Designing a nanobody against a Seonamhaeicola carboxypeptidase-like regulatory domain

An isoleucine on one strand of the target draws several binder side chains around it, with lysines and an arginine nearby. The target is a carboxypeptidase-like regulatory domain-containing protein from Seonamhaeicola, and the binder is a nanobody. All structures and binding effects here are computed predictions, not measurements.

Target sequence: MKTIKLLLLLFFVGNSYLHAQKITGKVSSSKKGLHAVKVYLKGTAKESTTDKSGLFTIENVEPGTYTIVASYDGYKNVEKEITVEGHVTIIRLVLKEDES

Starting nanobody: QVQLQESGGGLVQAGGSLRLSCAASGGTSSLFAMAWFRQAPGKAREFAAGILVLNGSTDYEDSVKGRFTISRDNAKNTMYLQMNSLKPEDTAVYYCAALLLREIDQANRPGKGFYWGKGTQVTVSS

The predicted pose of the binder on its target:
Amino acid sequence: MKTIKLLLLLFFVGNSYLHAQKITGKVSSSKKGLHAVKVYLKGTAKESTTDKSGLFTIENVEPGTYTIVASYDGYKNVEKEITVEGHVTIIRLVLKEDES
Amino acid sequence: QVQLQESGGGLVQAGGSLRLSCAASGGTSSLFAMAWFRQAPGKAREFAAGILVLNGSTDYEDSVKGRFTISRDNAKNTMYLQMNSLKPEDTAVYYCAALLLREIDQANRPGKGFYWGKGTQVTVSS
């Protein structure tokens, strides 16, 4: 009886820490979604590319604080500090064209 | 302001099905996402299923994958949650939520960014 309750407690705690978290968002310029923008978490292997509407999802992110980066040819990189702690973290990134 | 009206909750036996509806009105032209959250007795309100308006992408909490299906009728601004193979642990108040594009930056703060319905009770008996 006590051994089973202890195992259930450890399972509950472990399960909370092992839940996959997601980052979902939109990358735009002047309110238009940008297709094929590279979006990644600095210092990690986690990355994604935006779809035709400028939407992206980065999966399997552990809870924590990250710098998310959007990189697109002809645009200045955008960096944003984010905290991942819920099932999904929703982010908007706005790029500005490079001056030339 | 967005207003959300849920319907379709009720009492059902385990293994049964229910379909929830959420009609959205007022200021819906810039919707980014709609979602269902649920709150079981004594627990925090938790994400169950969501849909992105612009591309129709869906997402589900692991415990409901394969059993619940979220969909949306764009013409009616109505979101649905088809709940199949219901279990007693699905018993909760189910809340419709909506997120506008301009509110994305506030969506990660508890109680911020989302417009909420009043909730509909789902009770699954054994």

Numbering runs sequentially along each chain, without an antibody scheme. The isoleucine is target I90, initially contacted by binder F32 in CDR1 and L99, I104, A107 and N108 in CDR3. Every edit is in the binder, and each variant is compared with the parent, the best design so far.

Binder L54, in CDR2, rests on target K26 and L55, while I104 lies against target I90, I91 and R92. Should we expect L54I with I104F to leave binding intact, or change it?

Prediction: change it, for the worse. The variant finds no reliable pose, so contacts cannot show which edit is responsible.

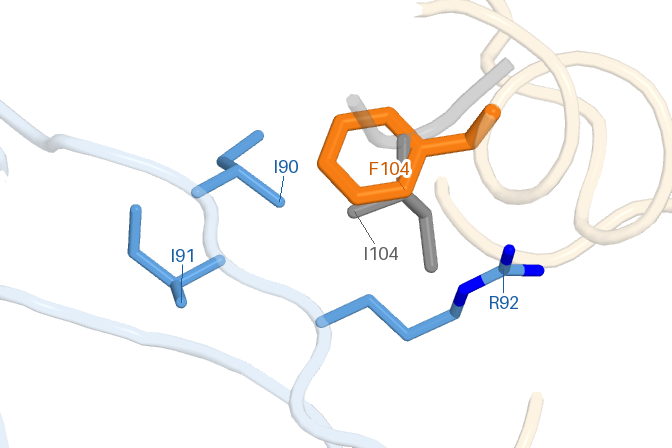
I104F overlaid on the parent's pose near target I90, I91 and R92, with the old side chain gray, the new one orange and target residues blue. Each close-up shows one of several predicted models, with close polar atoms joined by dashes; the discussion ignores those that don't recur across predictions.

Binder N55 hydrogen-bonds to target D51 and, like L54, touches target L55; F114, in CDR3, grazes target I90. Which binds more strongly, the parent or a variant with L54Y, N55T and F114W?

Prediction: the parent. The variant's placement is uncertain, though threonine may be too short to preserve the hydrogen bond.

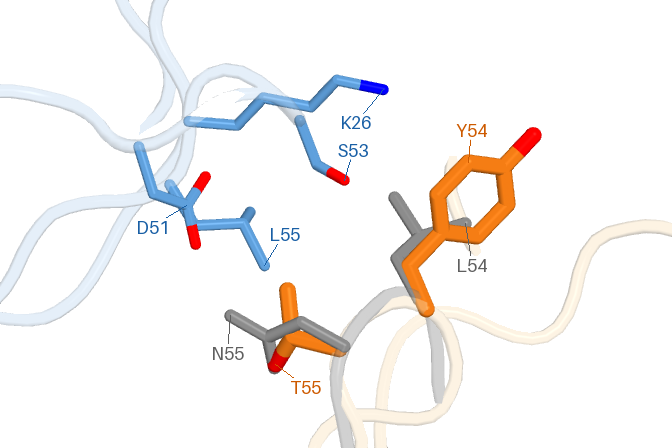
L54Y and N55T overlaid on the parent's pose near target K26, D51, S53 and L55.

Binder D105 forms salt bridges with target K80 and R92, and A107 sits against target I90. Would D105H with A107G be an upgrade?

Prediction: no, a downgrade. No clear pose emerges. Histidine removes the negative charge and glycine the methyl group, and either loss could matter.

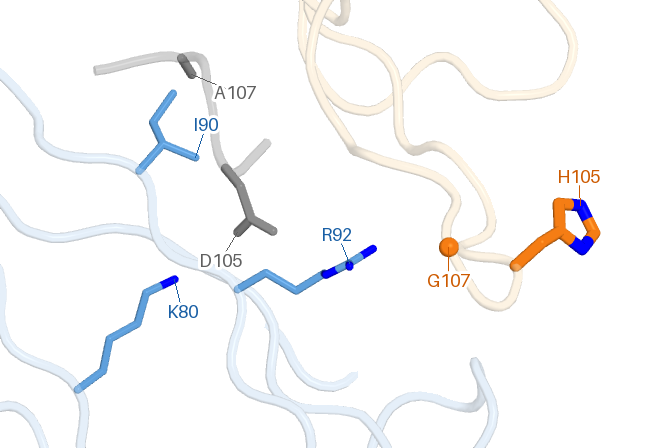
D105H and A107G overlaid on the parent's pose near target K80, I90 and R92.

Binder S30, in CDR1, has no lasting contact, whereas L99 and I104 both press on target I90. Do S30D, L99I and I104F together alter binding?

Prediction: they weaken it. Without a dependable pose, the three effects cannot be separated.

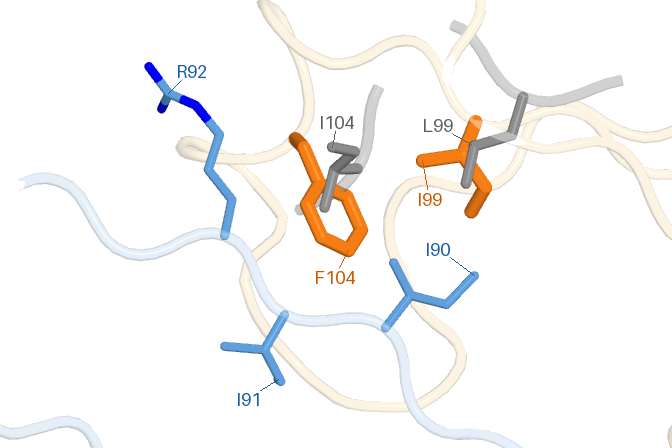
I104F and L99I beside target I90, I91 and R92.

Binder L54 covers target K26 and L55, and L99 meets target I90. How does L54I with L99I rank against the parent?

Prediction: the parent binds more strongly. The variant docks uncertainly. Isoleucine is the same size as leucine but branches nearer the backbone, which may disturb one of these loops.

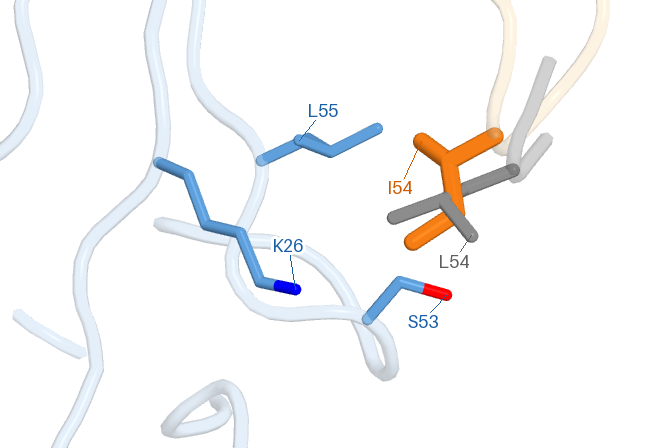
L54I beside target K26, S53 and L55.

Binder I104 spans target I90 to R92, while R109 and P110, further along CDR3, make no regular contact. Suppose we swap in I104F, R109Y and P110N: is that an upgrade?

Prediction: yes, and this variant becomes the parent. The pose shifts. F104 rests on target I90, Y109 reaches target V88, and N110 brushes target E85. The backbones of binder L101, F104 and D105 hydrogen-bond to target R92, while CDR2 loses its bonds to target D51 and H87. Removing proline may let CDR3 settle along the strand, but no edit is isolated, and I104F also appears in losing variants.

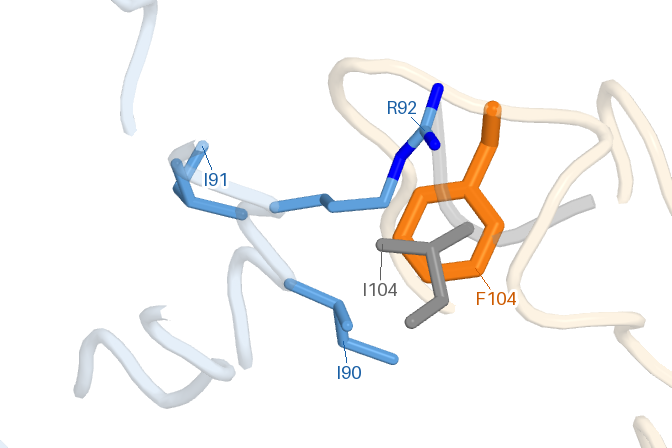
I104F beside target I90, I91 and R92.

Binder L54 now leans on target L55, and Y109 on target V88. Should we expect L54E with Y109S to change binding?

Prediction: binding stays about the same, and the parent is kept. E54 forms a salt bridge with target K26 and a hydrogen bond with target S53; S109 bonds to the backbone of target H87 and V88. Binder L101 loses its hold on target R92, so gains and losses may cancel.

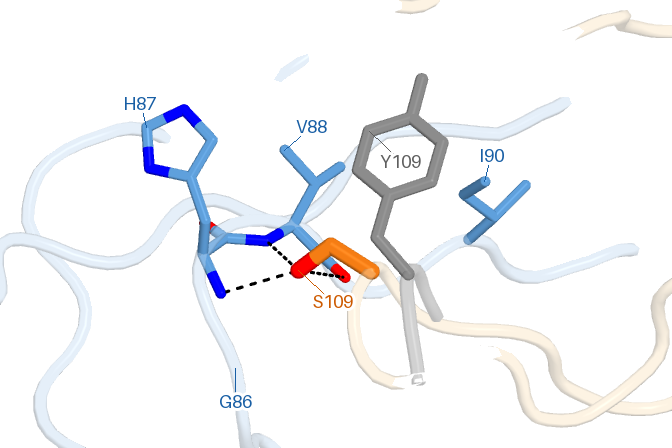
Y109S beside target G86, H87, V88 and I90.

Binder F104, N108 and Y109 lie against target I90, E85 and V88, respectively. Which binds more strongly, the parent or a variant with F104E, N108D and Y109F?

Prediction: the parent, by a wide margin. The variant has no convincing pose. Plausibly, glutamate suits nonpolar target I90 poorly, and aspartate is repelled by target E85.

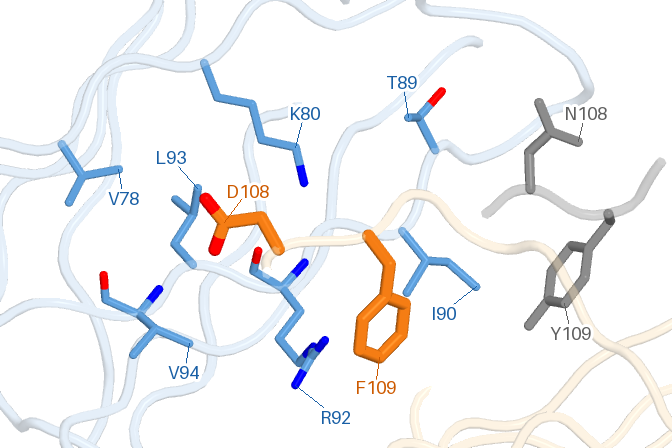
N108D and Y109F overlaid on the parent's pose near target V78, K80, T89, I90 and R92.

Binder L54 touches target L55, N108 touches target E85, and L101 holds target R92 through packing and a backbone hydrogen bond. Would L54F, L101I and N108I be an upgrade?

Prediction: no, a downgrade. F54 still meets target L55, but I101 only skims target K26 and R92, and I108 skims target E85, V88 and T89. The salt bridge from binder D59 to target K22 also goes. A looser CDR3 is a likely cause.

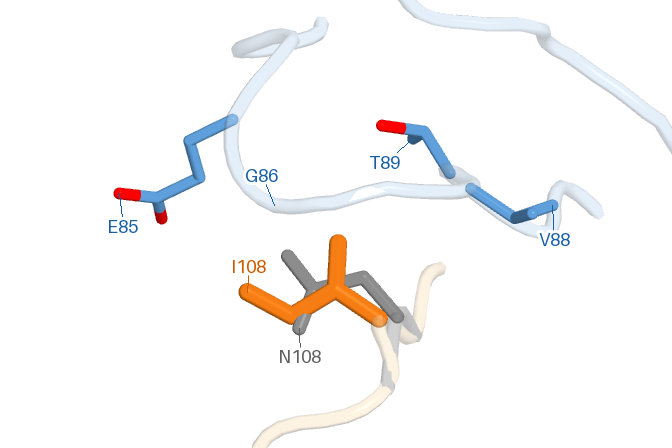
N108I beside target E85, G86, V88 and T89.

Binder A107 shares a backbone hydrogen bond with target I90, and N108 sits against target E85. Do A107F and N108Y leave binding intact?

Prediction: no, they weaken it greatly. No trustworthy pose remains, perhaps because two rings cannot fit where the backbones run so close.

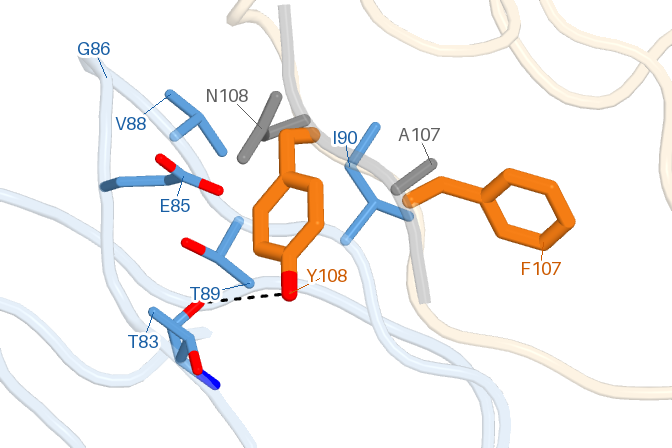
N108Y and A107F beside target T83, E85, G86, V88, T89 and I90.

Binder L54 rests on target L55, while E103, in CDR3, has no stable contact. How does L54I with E103D rank against the parent?

Prediction: the variant appears stronger and becomes the parent. I54 covers target S53 as well as L55, and D103 still has no partner. Binder F104 now packs against target R92, and D105 regains its salt bridge with target K80. Since L54I also appears in earlier losses, its value may depend on the pose, or E103D may be responsible.

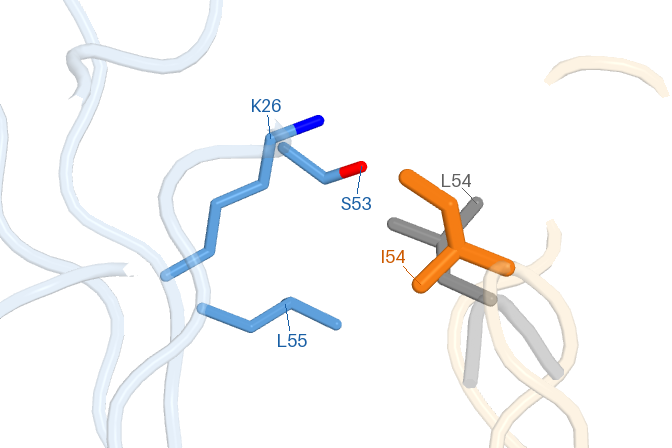
L54I beside target K26, S53 and L55.

Binder L99, early in CDR3, lies against target I90. Would L99I alone be an upgrade?

Prediction: no, a large downgrade. I99 still touches target I90, but binder F104 loses its packing on target I90 and R92. Branching beside the backbone probably reshapes the loop, consistent with both earlier losses containing L99I.

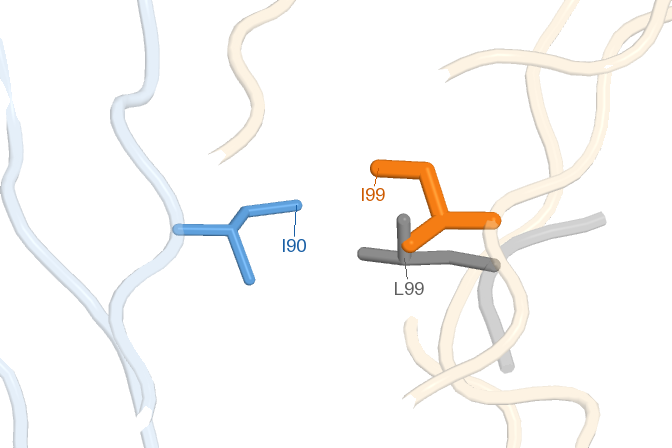
L99I beside target I90.

Binder A33, in CDR1, makes no sustained contact with the target. Should we expect A33L to change binding?

Prediction: yes, much for the better, and it is carried forward. L33 only grazes target I90, while binder A107 gains packing there and F32 loses it. So little contact hardly explains the gain; the larger side chain may support CDR3 from within.

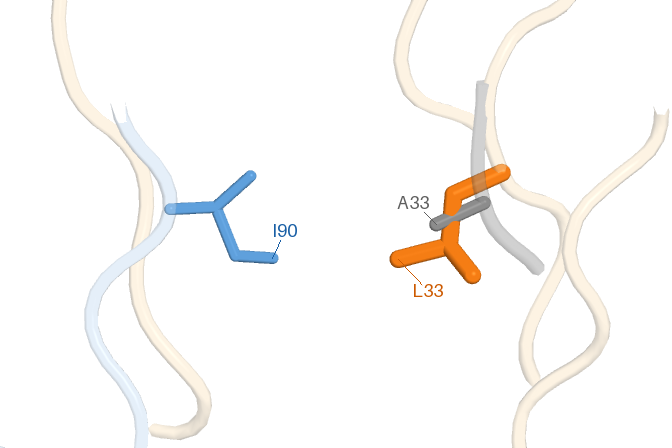
A33L beside target I90.

Binder L100, in CDR3, has no regular contact, A107 bonds to and rests on target I90, and N108 meets target E85. Which binds more strongly, the parent or a variant with L100S, A107I and N108F?

Prediction: the parent, by far. The variant cannot be placed reliably. Crowding at positions 107 and 108 is again plausible, though L100S may contribute.

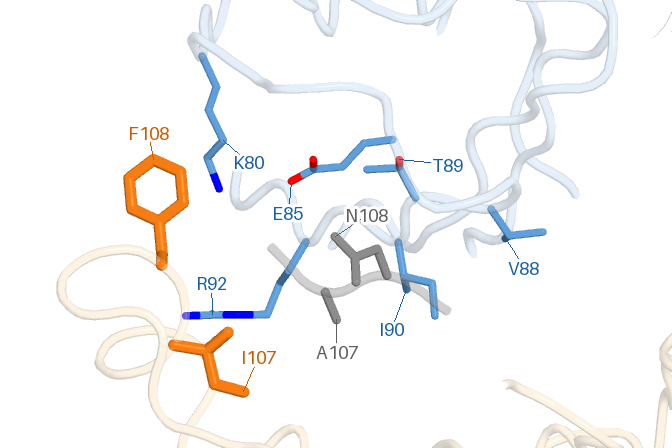
N108F and A107I overlaid on the parent's pose near target K80, E85, V88, T89, I90 and R92.

Binder L33 lightly touches target I90, and D59, in CDR2, now only brushes target K22 and V88. Would L33H with D59S be an upgrade?

Prediction: no, more of a wash, so the parent stays. H33 also grazes target I90, S59 has no steady partner, and binder A107 loses its packing on I90. Size may matter more than chemistry at position 33, and D59 seems dispensable in this pose.

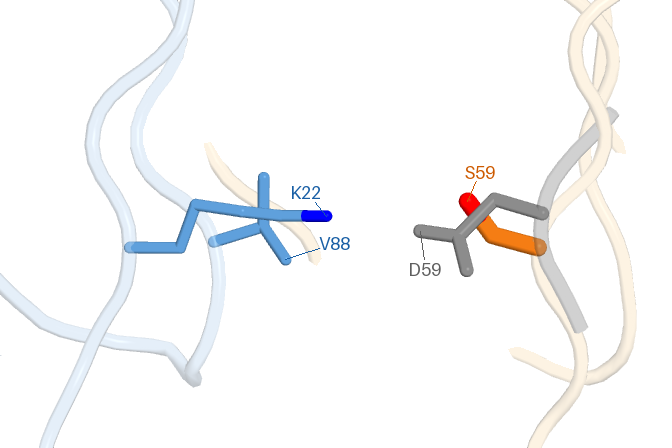
D59S beside target K22 and V88.

Binder N55 makes only faint contact with target L55. Does N55L leave binding intact, or change it?

Prediction: it changes it, much for the worse. The new leucine packs against target L55, so the contacts do not explain the loss. Asparagine may stabilize a CDR2 turn, which would also fit the loss involving N55T.

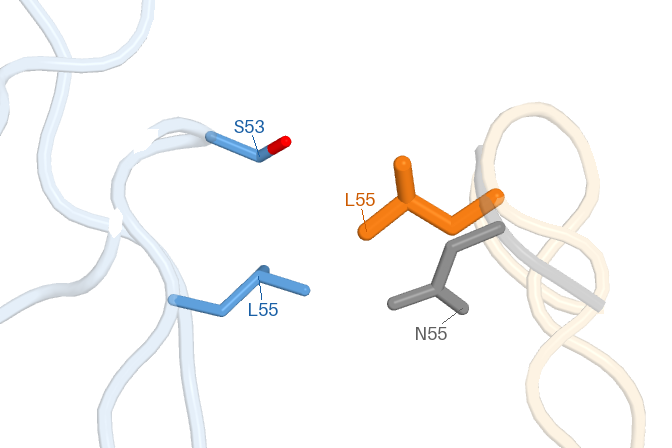
N55L beside target S53 and L55.

The best design carries A33L, L54I, E103D, I104F, R109Y and P110N. It has a confidently modelled interface and is predicted to bind far better than the starting nanobody.

Final nanobody: QVQLQESGGGLVQAGGSLRLSCAASGGTSSLFLMAWFRQAPGKAREFAAGILVINGSTDYEDSVKGRFTISRDNAKNTMYLQMNSLKPEDTAVYYCAALLLRDFDQANYNGKGFYWGKGTQVTVSS

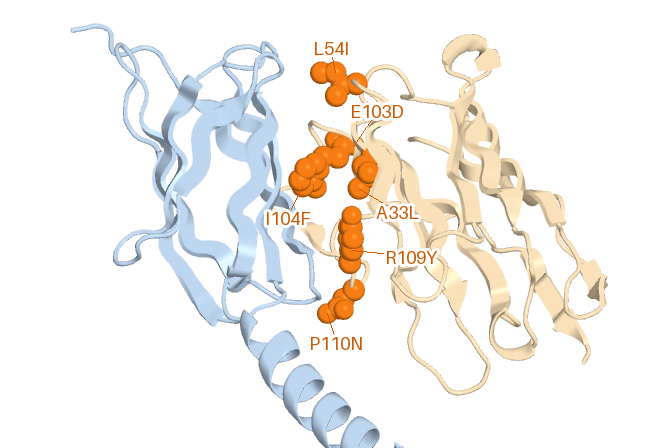
The final complex, target pale blue and binder pale orange, with side chains that differ from the start as orange spheres.

The predictions favor a CDR3 lying along the target strand from V88 to R92, with backbone hydrogen bonds from binder Y109 to V88, A107 to I90, and L101, F104 and D105 to R92. They favor nonpolar cover for target I90, here from binder L99, F104, A107 and Y109, although serine at 109 is tolerated alongside L54E. Acidic binder D105 suits target K80, and binder F32 and I54 supply nonpolar packing on target L55. Binder position 33 appears to want something larger than alanine.

The clearest things to avoid are L99I and N55L, each predicted to be costly on its own. Replacing binder D105, A107 or N108, or putting a charge at 104, also fares poorly, though only in combined edits. Above all, the predictions favor side chains that preserve the fit of the loops, even over ones that add a contact.